# Designing a nanobody against ribosome-binding factor A

The target is ribosome-binding factor A from Spirochaetota: MAENIRLRRVESSIQNEIGMMILRQMIKDPRVTETMTVTRVEVSKDIAYAKVYISSLAGEHSLEEGVQALNHAAGFIQARVARQIKTKNTPKLRFFEDHSIELGVEMTRKLEELDR

The starting nanobody, numbered sequentially rather than by an antibody scheme: EVQLVESGGGLVQAGESLRLSCAASGSILFALLVGWYRQPPGKQREGVAAILLQRIIIYAESVKGRFAISKANAKNTVYLQMNSLRPEDTAVYYCKVIYRGKEYWGQGTQVTVSS

Predicted starting complex, target first:
Amino acid sequence: MAENIRLRRVESSIQNEIGMMILRQMIKDPRVTETMTVTRVEVSKDIAYAKVYISSLAGEHSLEEGVQALNHAAGFIQARVARQIKTKNTPKLRFFEDHSIELGVEMTRKLEELDR
Amino acid sequence: EVQLVESGGGLVQAGESLRLSCAASGSILFALLVGWYRQPPGKQREGVAAILLQRIIIYAESVKGRFAISKANAKNTVYLQMNSLRPEDTAVYYCKVIYRGKEYWGQGTQVTVSS
């Protein structure tokens, strides 16, 4: 119970920090656009590593290329996260594609076209 | 096609509160991003708070615990409650929406916090 709450707090902090880094264009790689977002973070029990799931809010860039860029910048991102969350251990980051949002966007678009 | 109009800015003293509103001309129920950005004097526009995927709320570290973003879907309105305001919060505040793959911005509302 307490361990799950702690892990969820760490996950939320990482999601918030990386999400804001993307919104502020702090990652200097053109493959990372401000329309990408963190959908989920999974932190290991020992807080040694984290899986960070990324979706695209708009379709102007390949999600695959964006995720590759984020993984290339993982050390820079980890250092920024470590400064902000001030935990004893900062997890190593790996970034993964999450395609579920693309399906939801298309369904929403179709529903709105039927309504007008 | 979404038009955004911010309101609620003004001149206040440090420690006071303001509530910003962003009225949208169309439905924001399915917007994948609704957010607030600010441009301090002589600086670049920076993200302040956002609601992503209608459920994930994020804040800049400098406003965490003092600001709260919310939305009222029935009113097509996004809010930013700003408490414990500091002179460093002085900026033009803009709302942004990403809807159906397009970005929409408001015209901005000035917030000035005097010491």

All structures and outcomes here are model predictions, untested by experiment.

## Candidate 1

With Leu53Ser in CDR2 and Tyr99Gly in CDR3, does the nanobody bind less or more avidly than the starting design?

Result: Far more avidly, by prediction.

The start has no reliable pose. Now binder Ser53 hydrogen-bonds to target Thr37 and touches target Ile101, while Gly99 makes no lasting contact. Shedding bulk may let the loops settle, though neither swap is tested alone. This becomes the working design.

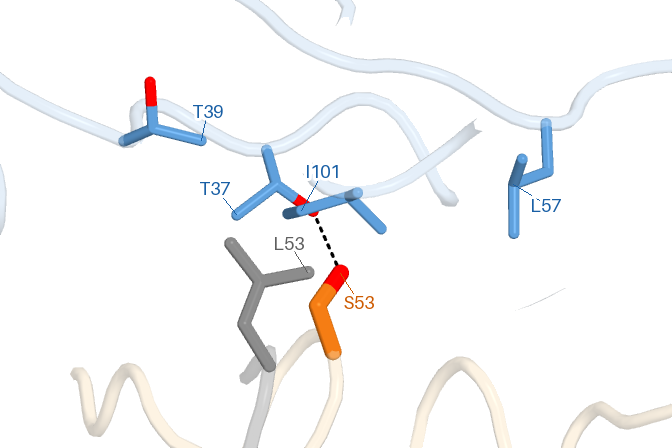
Leu53Ser near target Thr37, Thr39, Leu57 and Ile101, with the old side chain gray, the new one orange and target residues blue. Dashes in these pictures mark polar contacts in a single prediction; the text follows the consensus of the predictions, so the two can differ.

## Candidate 2

Do Phe30Tyr in CDR1 and Ile56Phe in CDR2 leave binding better or worse than in the working design?

Result: Much worse, as modelled.

Binder Phe30 rests against target Thr108, and Ile56 against strand residues Thr37 and Thr39. After the swaps, no dependable pose emerges. The added hydroxyl or the bulkier ring may fit poorly.

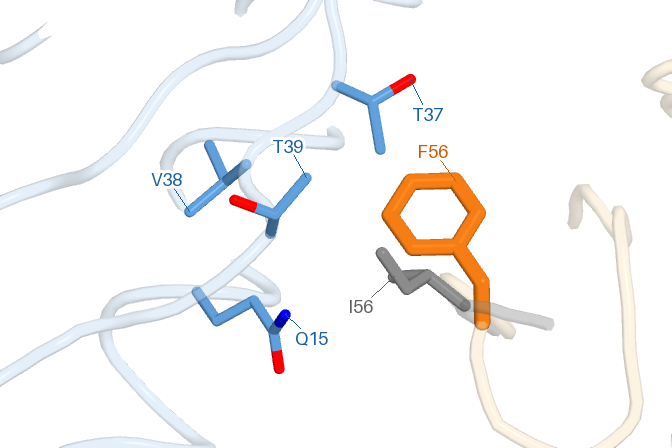
Ile56Phe laid onto the earlier pose, near target Gln15, Thr37, Val38 and Thr39.

## Candidate 3

If you try Leu32Asn in CDR1 and Ile58Val in CDR2, what do you anticipate?

Result: A predicted improvement.

Binder Asn32 keeps leucine's contacts with target Thr35 and Leu57. The smaller Val58 holds target Gly19 and Met20 but gives up Asn16 and Leu23. Fewer contacts do not explain a gain. Both swaps join the working design.

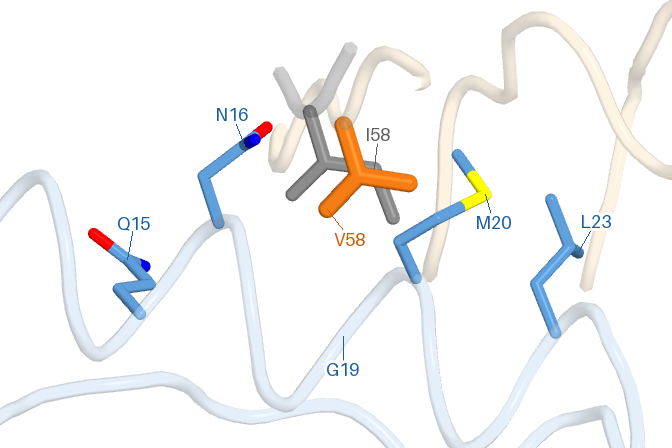
Ile58Val beside target Gln15, Asn16, Gly19, Met20 and Leu23.

## Candidate 4

What would you expect Phe30Lys in CDR1 and Ile57Arg in CDR2 to do to binding strength?

Result: Probably strengthen it, the prediction says.

Binder Lys30 gives up phenylalanine's contact with target Thr108. Where Ile57 grazes target Asn16, Arg57 forms a backbone hydrogen bond to target Gln15. The pose shifts: Val58 reaches target Asn16, while Asn32 and Leu33 lose some packing. Any residue 57 has a backbone, so arginine may help indirectly, through positioning. Both swaps are kept.

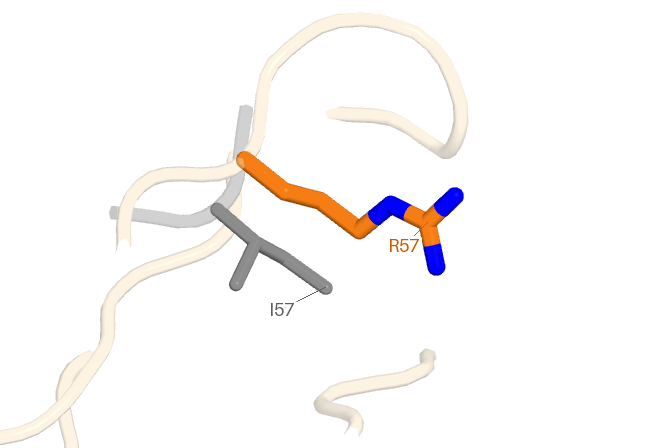
Ile57Arg, with no target residue near enough to be drawn.

## Candidate 5

Do Tyr59Asp in CDR2 and Lys96Phe in CDR3 help or harm binding?

Result: They harm predicted binding greatly.

In the working design, Tyr59 bonds through its backbone to target Asn16, and Lys96 forms a salt bridge with target Glu34. The candidate has no trustworthy pose. Phenylalanine cannot pair with a carboxylate, which may be part of the cost.

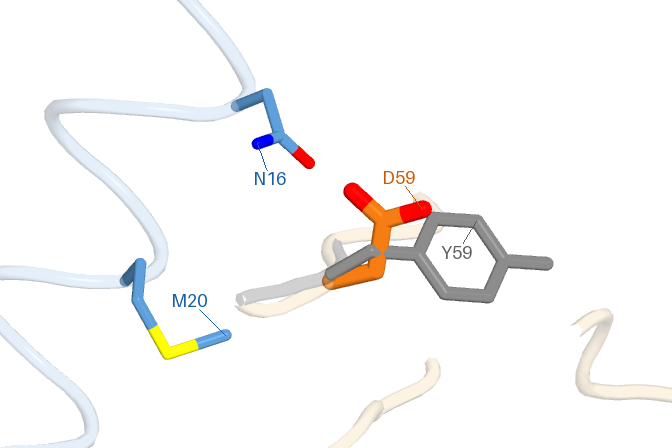
Tyr59Asp laid onto the earlier pose, beside target Asn16 and Met20.

## Candidate 6

With Asn32Tyr in CDR1 and Arg100Asp in CDR3, is binding less or more avid?

Result: Far less avid, by prediction.

In the working design, Asn32 now hydrogen-bonds to target Arg109; Tyr32 instead lies against target Thr35 and Leu57. Asp100 removes a like-charge approach to Arg109 but finds no steady partner. The pose moves, and Val58 leaves target Asn16. These losses apparently outweigh any relief from repulsion.

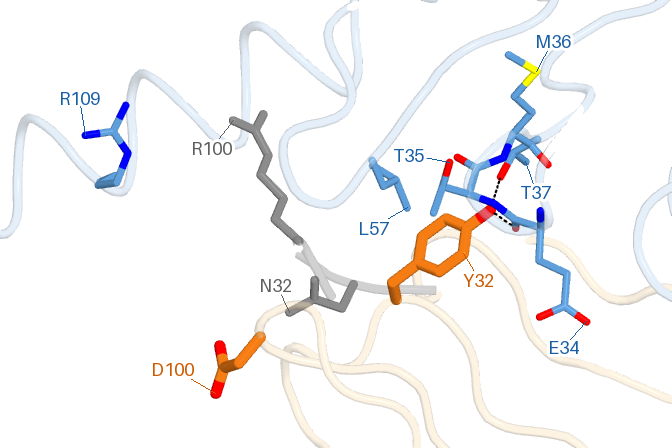
Asn32Tyr and Arg100Asp, with target Glu34, Thr35, Met36, Thr37, Leu57 and Arg109.

## Candidate 7

Do Arg57Trp and Tyr59Gly, both in CDR2, leave binding better or worse?

Result: Much worse, as computed.

These positions supply the backbone hydrogen bonds to target Gln15 and Asn16, and the candidate finds no reliable pose. A bulky indole and a flexible glycine could each unsettle this stretch.

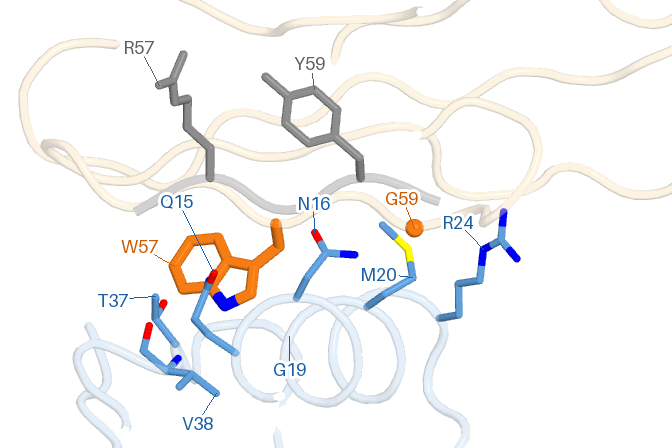
Arg57Trp and Tyr59Gly laid onto the earlier pose, with target Gln15, Asn16, Gly19, Met20, Arg24, Thr37 and Val38.

## Candidate 8

What do you anticipate from Ile56Val in CDR2 and Ile98Val in CDR3?

Result: A steep predicted decline.

Each swap removes one carbon. Binder residue 56 trades target Thr39 for Thr37, and residue 98 keeps target Thr35 but loses Glu34. The pose shifts, and Ser53 regains target Thr37 and Ile101, evidently without compensating. Isoleucine's reach may matter at either site.

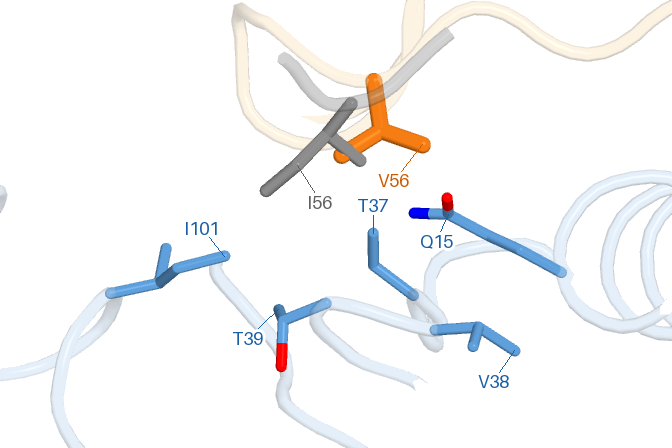
Ile56Val near target Gln15, Thr37, Val38, Thr39 and Ile101.

## Candidate 9

What might Leu33Asn in CDR1 and Val58Thr in CDR2 do to binding strength?

Result: Probably weaken it, according to the model.

Binder residue 33 only brushes the target around Glu34 and Thr37, before and after. Thr58 hydrogen-bonds to target Asn16, including its backbone, replacing valine's packing against Asn16, Gly19 and Met20. Polar groups pay to shed water, so new hydrogen bonds may not repay lost nonpolar contact.

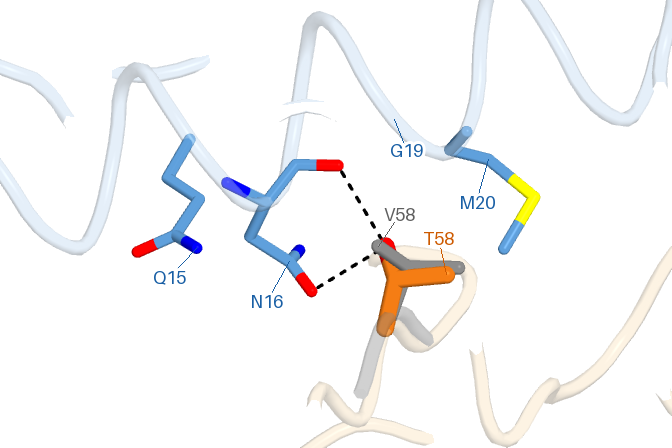
Val58Thr beside target Gln15, Asn16, Gly19 and Met20.

## Candidate 10

Do Ile56His in CDR2 and Arg100Gln in CDR3 help or harm?

Result: They harm modelled binding severely.

Binder Ile56 sits against target Thr39, and Arg100 near the like-charged target Arg109. With both replaced, no credible pose remains. Glutamine should ease repulsion, but histidine's polar ring may suit the strand poorly.

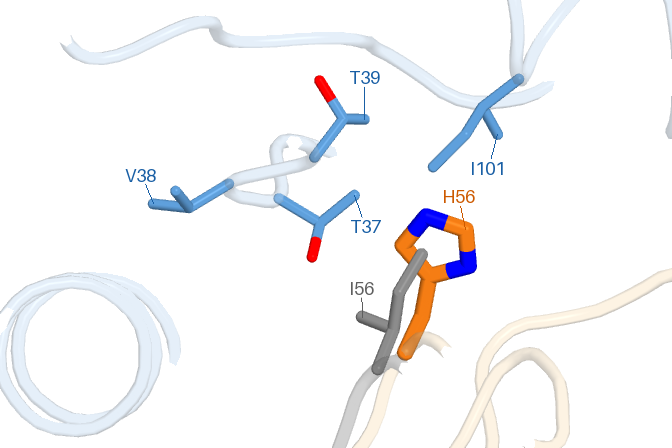
Ile56His near target Thr37, Val38, Thr39 and Ile101.

## Candidate 11

With Arg57Tyr and Tyr59Phe in CDR2, does the nanobody bind less or more avidly?

Result: Far less avidly, by prediction.

Binder Phe59 preserves the backbone bond to target Asn16. Tyr57 loses the bond to target Gln15 and merely skims Asn16. That is the visible loss, although the missing hydroxyl at 59 could also matter.

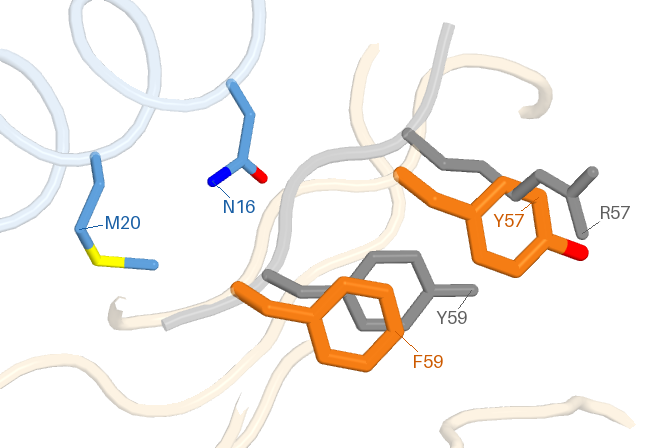
Arg57Tyr and Tyr59Phe beside target Asn16 and Met20.

## Candidate 12

Do Arg57Ile in CDR2 and Ile98Val in CDR3 leave binding better or worse?

Result: Much worse, as modelled.

Restoring binder Ile57 forfeits the bond to target Gln15, and Val98 again loses target Glu34. As the pose shifts, framework Glu46 loses its salt bridge to target Arg24. Contacts gained by binder Asn32, Leu33 and Ser53 seem a poor exchange.

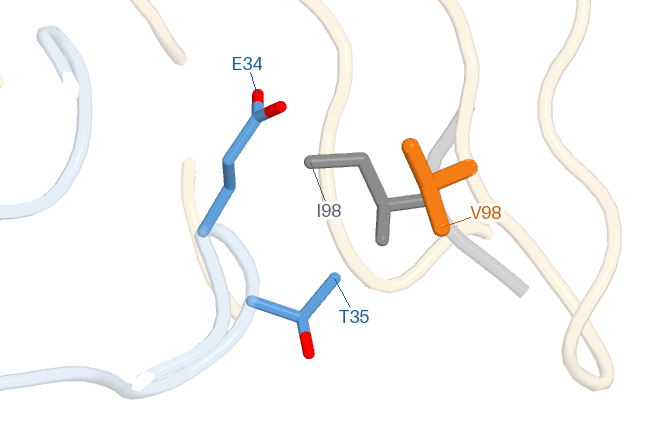
Ile98Val beside target Glu34 and Thr35.

## Candidate 13

If you try Ala50Trp and Tyr59Leu in CDR2, what do you anticipate?

Result: A large predicted decline.

Binder Ala50 nestles against target Leu23, and Tyr59 makes its backbone bond to target Asn16. The candidate has no convincing pose. Tryptophan may be too large where a methyl group already reaches the target, though Leu59 could contribute.

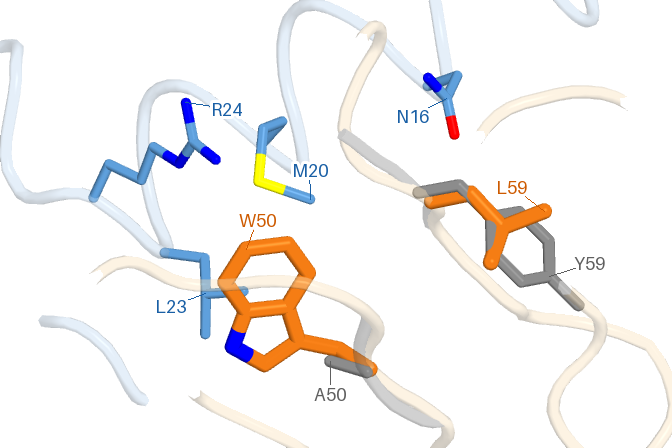
Ala50Trp and Tyr59Leu laid onto the earlier pose, with target Asn16, Met20, Leu23 and Arg24.

## Candidate 14

What would you expect Leu52Ile and Arg57Ser in CDR2 to do to binding strength?

Result: Probably weaken it greatly, by prediction.

Binder residue 52 trades target Ile101 for Thr37, perhaps because isoleucine branches nearer the backbone. Ser57 loses the bond to target Gln15 and has no stable contact, while Val58 leaves target Asn16. Small, aliphatic and aromatic replacements for Arg57 have all fared badly, always alongside another swap.

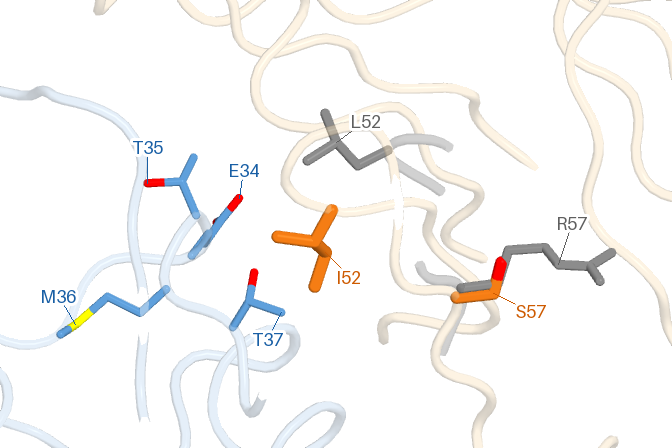
Leu52Ile and Arg57Ser, the old binder laid onto the new pose, with target Glu34, Thr35, Met36 and Thr37.

## Candidate 15

Do Asn32Thr in CDR1 and Tyr59Phe in CDR2 help or harm?

Result: They harm computed binding greatly.

Binder Phe59 again keeps its backbone bond. Thr32, like Tyr32 earlier, contacts target Thr35 and Leu57 instead of bonding to Arg109. The pose shifts, and Val58 loses target Asn16. Asparagine's amide may help orient the binder, though Phe59 clouds that inference.

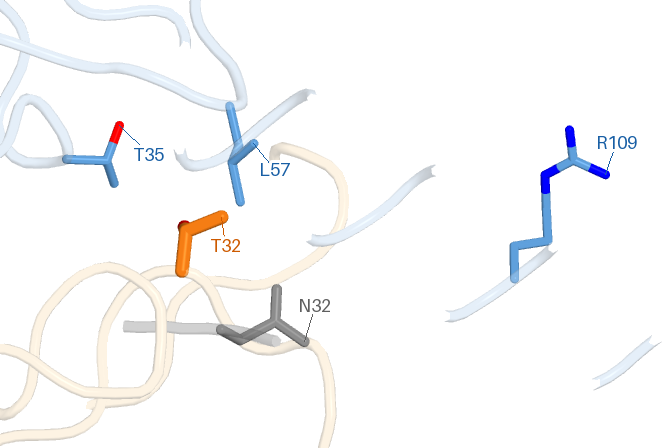
Asn32Thr near target Thr35, Leu57 and Arg109.

## Candidate 16

With Val58Ile in CDR2 and Ile98Val in CDR3, is binding less or more avid?

Result: Less avid, by prediction.

Binder Ile58 adds target Leu23 to valine's contacts. Val98 touches target Leu23 and Glu34 but loses Thr35, and binder Glu103 no longer sits near the like-charged Glu34. The contacts do not clearly explain the decline, but Val98 has lost ground in every pairing.

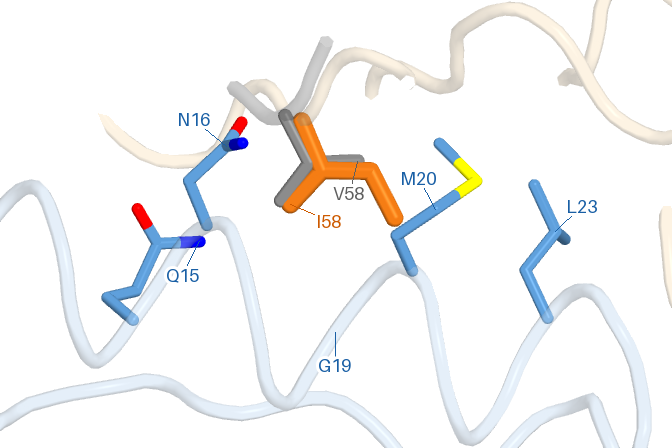
Val58Ile beside target Gln15, Asn16, Gly19, Met20 and Leu23.

## What the target wants

Candidate 4 is the best overall, carrying Phe30Lys, Leu32Asn, Leu53Ser, Ile57Arg, Ile58Val and Tyr99Gly. Its predicted binding is far better than the start's, with moderate confidence in the interface.

Final sequence: EVQLVESGGGLVQAGESLRLSCAASGSILKANLVGWYRQPPGKQREGVAAILSQRIRVYAESVKGRFAISKANAKNTVYLQMNSLRPEDTAVYYCKVIGRGKEYWGQGTQVTVSS

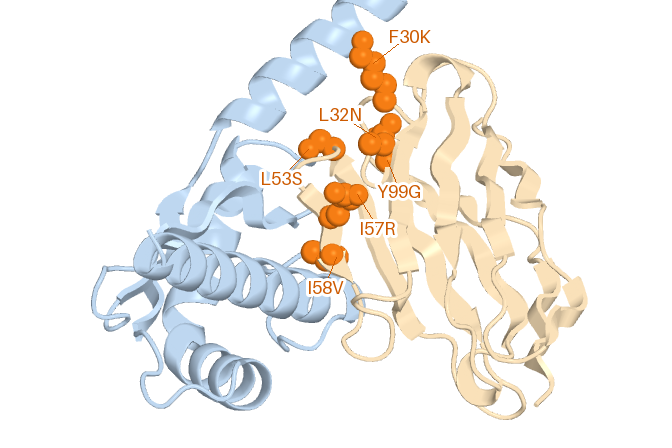
The final complex, target pale blue and binder pale orange, with side chains that differ from the start as orange spheres.

Because swaps come in pairs, preferences at single positions remain inferences. Along the target helix from Gln15 to Leu23, the predictions favor binder Arg57 and Tyr59, bonding through their backbones, and compact nonpolar Val58 and Ala50. The framework contributes too: Tyr37 meets target Leu23, Ala60 meets Met20, and Glu46 and Gly47 engage Arg24.

Elsewhere, they favor aliphatic side chains of the right reach: Leu52 against target Ile101, Ile56 against Thr39, and Ile98 against Glu34 and Thr35. Two polar partners complete the interface, Lys96 for target Glu34 and Asn32 for target Arg109.

The predictions argue against rings at binder positions 50, 56 and 57, shortening Ile56 or Ile98, making 58 polar, and replacing Asn32, Arg57 or Tyr59. They give no support to removing a like charge or adding a hydrogen bond at the expense of these contacts.